Q: The target is a STAS domain-containing protein from Streptomycetaceae: MLITTTIDDGAAVISPRGEIDFDALPGLLAAARELPQSVTQVTWDLRQALFMDIAGLHLLIQQRLACLDTDRTLTVTGLSQQPLRLIRLAQQLFPAGDWGDFLPGGLWATAA

The starting binder is a nanobody, numbered sequentially along its chain: QVQLQESGGGLVQPGGSLRLSCAASGFTFSDYAMSWVRQAPGEGREWVSSINHNGSLTWYADSVKGRFTIARDNVKNTLYLLMDSLKSDDTAVYYCAKLDFSYSGGSPLYWGQGTQVTVSS

A model of the two together, with the target as the first chain:
Amino acid sequence: MLITTTIDDGAAVISPRGEIDFDALPGLLAAARELPQSVTQVTWDLRQALFMDIAGLHLLIQQRLACLDTDRTLTVTGLSQQPLRLIRLAQQLFPAGDWGDFLPGGLWATAA
Amino acid sequence: QVQLQESGGGLVQPGGSLRLSCAASGFTFSDYAMSWVRQAPGEGREWVSSINHNGSLTWYADSVKGRFTIARDNVKNTLYLLMDSLKSDDTAVYYCAKLDFSYSGGSPLYWGQGTQVTVSS
């Protein structure tokens, strides 16, 4: 797993490349934990993370909680087809997770 | 307190079958999705399968699809993993996991102590 983090004016973009699984999870959580306190906006750019399993769902929930605790905004962008299918499946597997928060904000519904 | 007790592991030959069980207590089992996760020697943990609260939806890792079946009995508060066509690559400690993605303050993830599955050639 390769993880690239860029920070500009309090906005951090974390860009993993590879599979998001339980092996990748400690490094991904550490990348977010190591962000400077001056960061107020966190974006997970998942364009190069073409696969995730249930560890990816754990990452998303953990990041929602962590960003709420630190008054940061959270954005997830660049979801590929497999992670999108997994998040939609999570709405059925884990109905209390508010998984719609991680989907592209309604744009796909208006594209029809 | 959440308690998960895995059992049913053992030594089997390649092509063999096993049924793992996970006895659950300390929570309303029928309210939660459940998962199996495994850890091979010298490796990280690998997700294997999940099942939703009433068993109507199952999901499998590609490495086990078609060979493993997840099931639950909400009367007995028990999670199962039926493993068929076992391969040496399936050798691992298998953990039962409770996932609580609604939880806002603690770990959303609870594990049992695991049961060893060894597939020897």

A: All structures and outcomes here are computed, not measured in an experiment.

Q: What do the binder edits L57K and F101Y do?

A: Predicted binding is reduced. Binder Leu57 in CDR2 lies against target Leu89, Gln92 and Leu93, while Phe101 in CDR3 sits among target Leu57, His58, Ile61, Phe94 and Trp99. A charge and a hydroxyl may suit these largely hydrophobic patches poorly, but the candidate has no reliable pose to confirm this. The start remains the current lead.

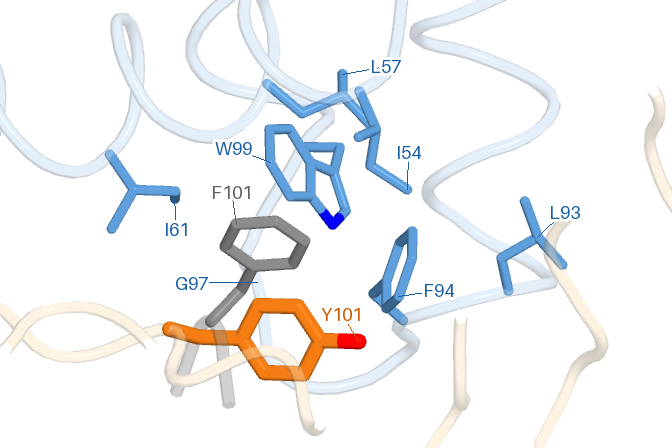
F101Y overlaid on the earlier pose near target Ile61, Phe94 and Trp99, with the old side chain gray, the new orange and target residues blue. The close-ups each come from a single predicted structure, whose polar contacts are dashed; some don't hold up in repeat predictions, and the text doesn't count them.

Q: What about A33F with P108N?

A: Predicted affinity is lower. Binder Ala33 in CDR1 meets target Phe94, and Pro108 in CDR3 meets target His58. The new contacts are uncertain: phenylalanine may crowd its site, or losing proline may loosen the loop.

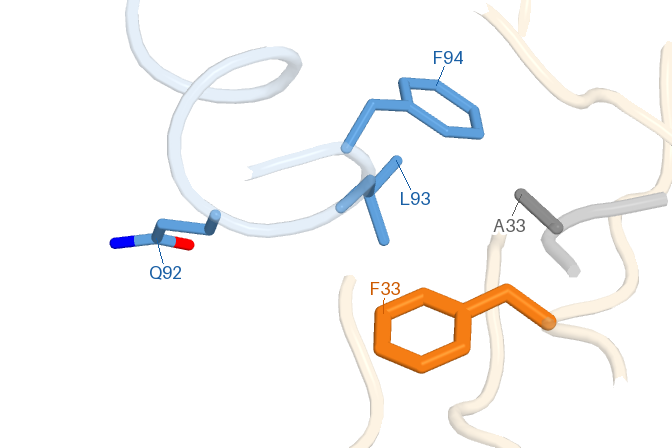
A33F beside target Gln92, Leu93 and Phe94.

Q: And Y103F alone?

A: It reduces predicted binding. Binder Tyr103 in CDR3 only grazes target Leu65, and the candidate cannot be placed reliably, so the contacts do not explain why the hydroxyl matters.

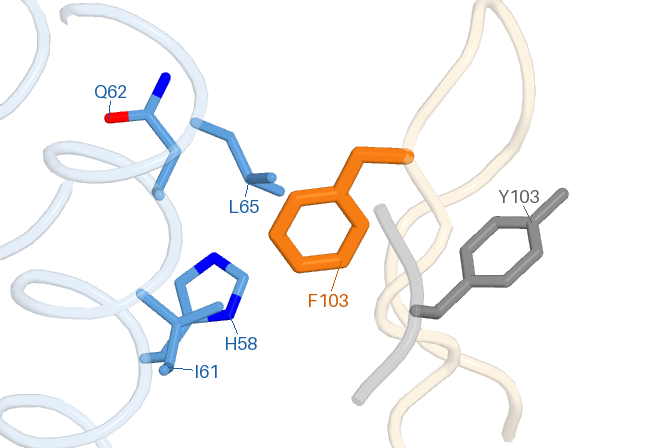
Y103F overlaid on the earlier pose near target Ile61, Gln62 and Leu65.

Q: How does F101S fare?

A: Its predicted affinity is lower. No dependable pose emerges, but a small, polar serine probably cannot fill the space that binder Phe101 occupies among target Ile61, Phe94 and Trp99.

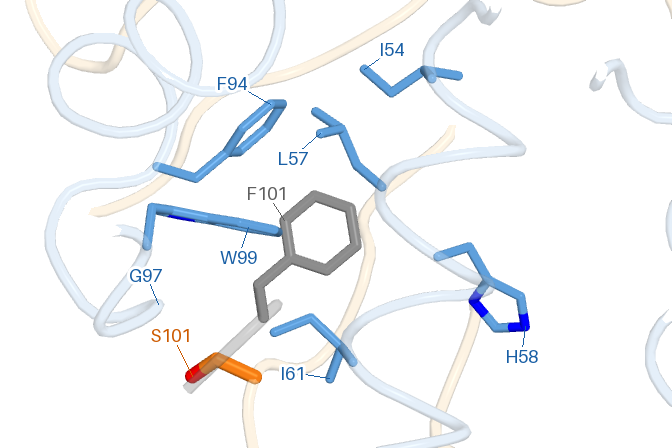
F101S overlaid on the earlier pose near target Ile61, Phe94 and Trp99.

Q: What happens with L57V?

A: Predicted binding is improved, and this becomes the current lead. Binder Val57 keeps contact with target Leu93 while giving up Leu89 and Gln92. A shorter hydrophobic side chain may fit more comfortably here, despite reaching less of the target.

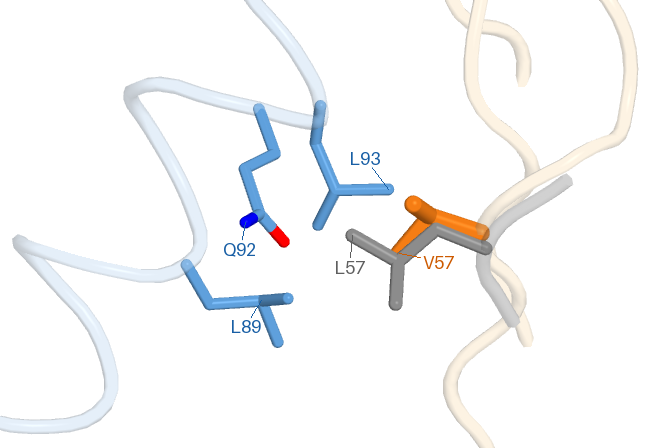
L57V beside target Leu89, Gln92 and Leu93.

Q: What if N52D and F101R are added?

A: Predicted binding is greatly reduced. Binder Asn52 in CDR2 rests on target Leu93, and Phe101 now supplements its packing with a backbone hydrogen bond to target Arg64. Either new charge could be costly against hydrophobic surface, though the resulting arrangement is unclear.

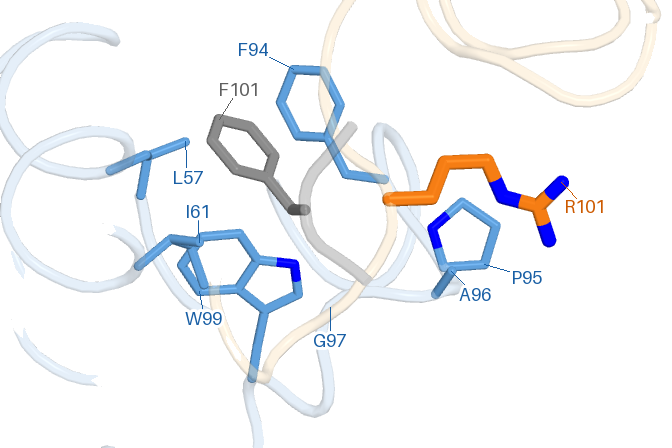
F101R overlaid on the earlier pose near target Ile61, Phe94 and Trp99.

Q: And V57L with Y103R?

A: Predicted affinity is much lower, with no trustworthy pose. In the current lead, binder Val57 touches target Leu93, and Tyr103 lies against target Arg64, Leu68, Asp98 and Trp108. Leucine undoes the earlier edit, and arginine may disrupt the tyrosine's packing, but their shares cannot be separated.

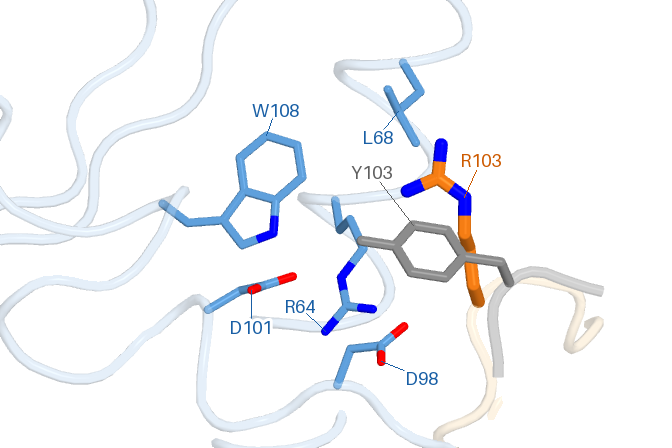
Y103R near target Arg64, Leu68, Asp98 and Trp108.

Q: What comes of S35F and S102E?

A: The pair reduces predicted binding. Binder Ser35 in CDR1 brushes target Ile54, and Ser102 in CDR3 brushes target Arg64 and Ala96. Added bulk or charge might interfere, but such light contacts and an unresolved pose leave the cause open.

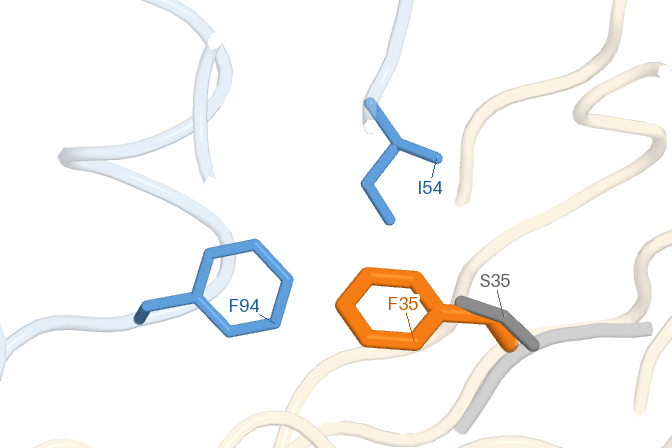
S35F near target Ile54 and Phe94.

Q: How about L99F with L109F?

A: Predicted affinity is much higher, and both CDR3 edits join L57V in the current lead. Binder Leu99 touches target Ile54 and Phe94, whereas Phe99 touches Ile54 and Phe22. Binder Leu109 scarcely reaches target Phe22 and His58, whereas Phe109 presses against both and Leu25. Binder Phe101 also gains target Ile54. The larger rings plausibly cover this hydrophobic surface more fully, though neither edit can take the credit alone.

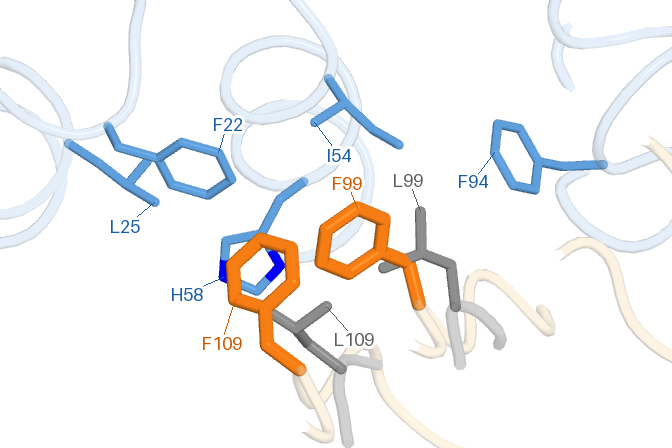
L99F and L109F with target Phe22, Leu25, Ile54, His58 and Phe94.

Q: What do F99W and F101T do?

A: They sharply reduce predicted binding. Binder Phe99 and Phe101 both contact target Ile54, and together span from Phe22 to Phe94. The candidate's placement is uncertain, but tryptophan may be too large, and threonine, like serine, too small and polar.

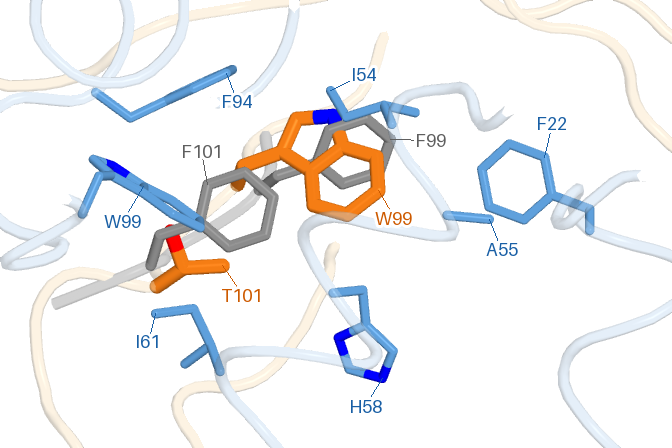
F101T and F99W overlaid on the earlier pose near target Phe22, Ile54, Ile61 and Phe94.

Q: And S50F with F109M?

A: Predicted affinity is far lower. Binder Ser50 in CDR2 already touches target Leu93, so a ring may not fit. Methionine also removes the flat face that binder Phe109 offers target Phe22, Leu25 and His58. No reliable pose distinguishes these possibilities.

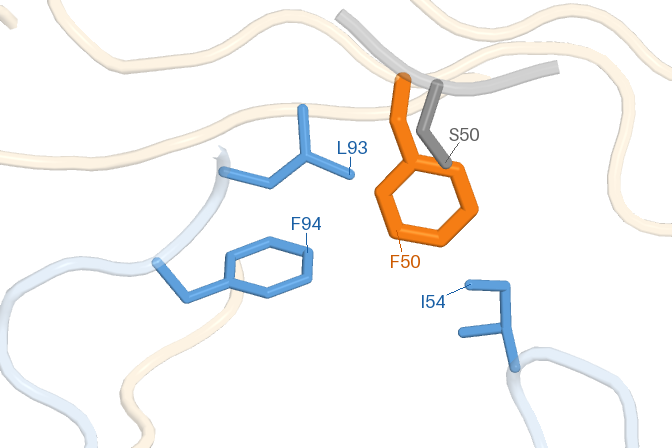
S50F near target Ile54, Leu93 and Phe94.

Q: What is the effect of V57T with Y103R?

A: Predicted binding is greatly reduced, and the nanobody sits differently. Binder Val57 contacts target Gln92 and Leu93, but Thr57 lands on Phe22. Binder Tyr103 skims target Leu65, but Arg103 lies against Phe51 and Glu19, forming a salt bridge with the latter. That bridge apparently cannot make up for the original packing.

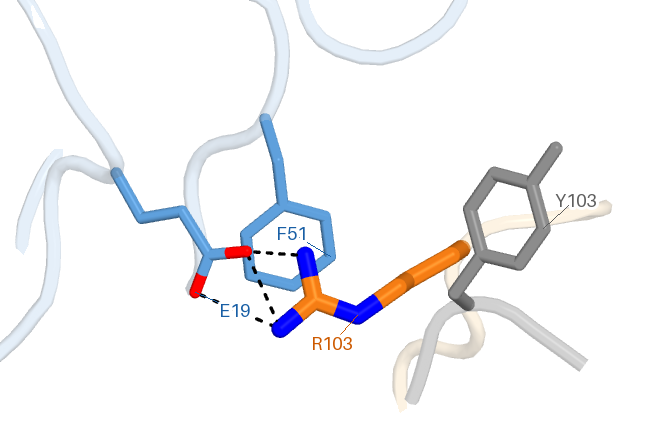
Y103R near target Glu19 and Phe51, with the old binder overlaid on the new pose.

Q: How does N52L do by itself?

A: This candidate has much lower predicted affinity and no clear pose. Binder Asn52 touches target Leu93, which might seem to invite leucine, so the contacts alone do not explain the loss. Asparagine's amide may help shape CDR2.

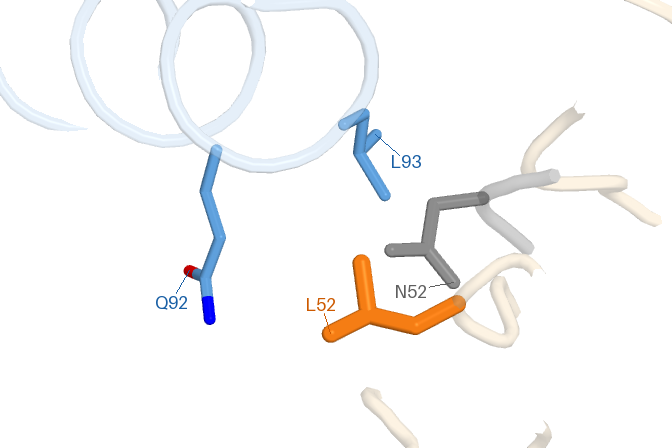
N52L beside target Gln92 and Leu93.

Q: And S35I?

A: Predicted binding is strongly reduced. Binder Ser35 only just reaches target Ile54, and the isoleucine's contacts are uncertain. As with the candidate carrying S35F, there may be little room for bulk.

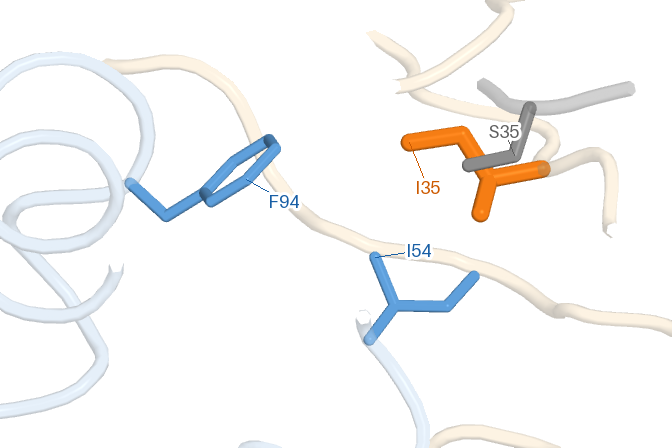
S35I near target Ile54 and Phe94.

Q: What about V57L alone?

A: It gives far lower predicted affinity. Binder Val57 sits against target Gln92 and Leu93, and restoring leucine leaves no convincing pose. The preference for valine thus persists alongside Phe99 and Phe109, perhaps because it is more compact.

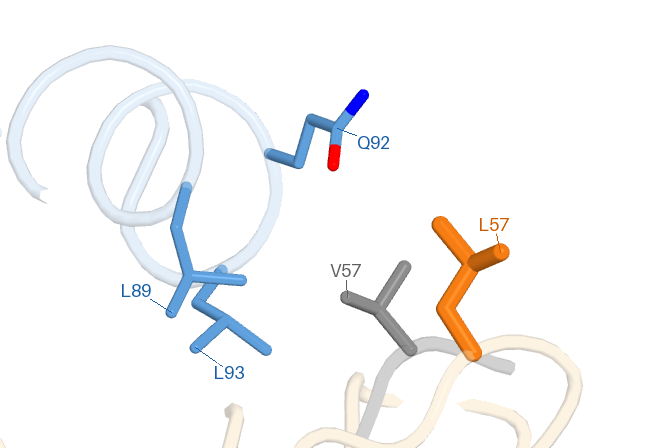
V57L beside target Leu89, Gln92 and Leu93.

Q: What do I51L and S107M do?

A: They improve predicted binding, and both are kept. Binder residue 51 in CDR2 grazes target Leu93 before and after, and residue 107 in CDR3 has no consistent target contact in either form. Elsewhere, binder Tyr103 gains packing against target Leu65, while Ser50 loses its packing against target Leu93. The benefit may be indirect, and cannot be assigned to either edit.

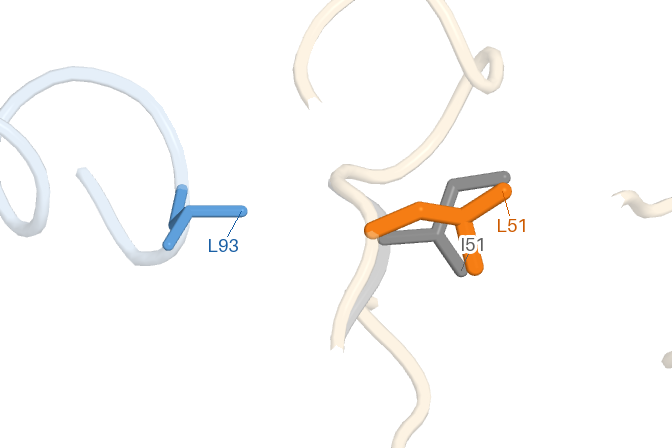
I51L near target Leu93.

Q: Which candidate is best overall?

A: The one carrying I51L, L57V, L99F, S107M and L109F. Its predicted affinity is much higher than the start's, though confidence in its modelled interface is only moderate. Its sequence is: QVQLQESGGGLVQPGGSLRLSCAASGFTFSDYAMSWVRQAPGEGREWVSSLNHNGSVTWYADSVKGRFTIARDNVKNTLYLLMDSLKSDDTAVYYCAKFDFSYSGGMPFYWGQGTQVTVSS

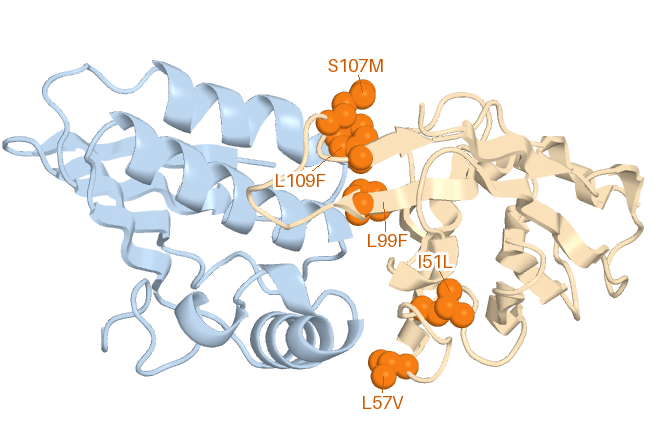
The whole final complex, with the target pale blue, the binder pale orange and side chains that differ from the start as orange spheres.

Q: What does this target want from a binder?

A: The predictions favor broad hydrophobic and aromatic packing. In CDR3, they favor Phe101 against target Ile54, Leu57, His58, Ile61, Phe94 and Trp99, together with the pair of Phe99, against target Phe22 and Ile54, and Phe109, against target His58. Tyrosine is preferred at binder position 103, where in the final model it hydrogen-bonds to target Arg64 and rests against Leu65 and Leu68.

In CDR2, they favor compact Val57 and neutral Asn52 beside target Leu93. Binder Trp59 covers target Asp53, Ile54, Leu86, Leu89 and Leu93, while framework Val37, Arg45, Trp47 and Trp111 collectively cover target Phe22, Asp53 and Ile54, although alternatives to these residues are untested.

The predictions disfavor serine at binder position 101, leucine at 52 or 57, and extra bulk at 35. Rings at 33 or 50 and charges at 52, 57, 101, 102 or 103 also look unfavorable, but that evidence comes only from paired edits.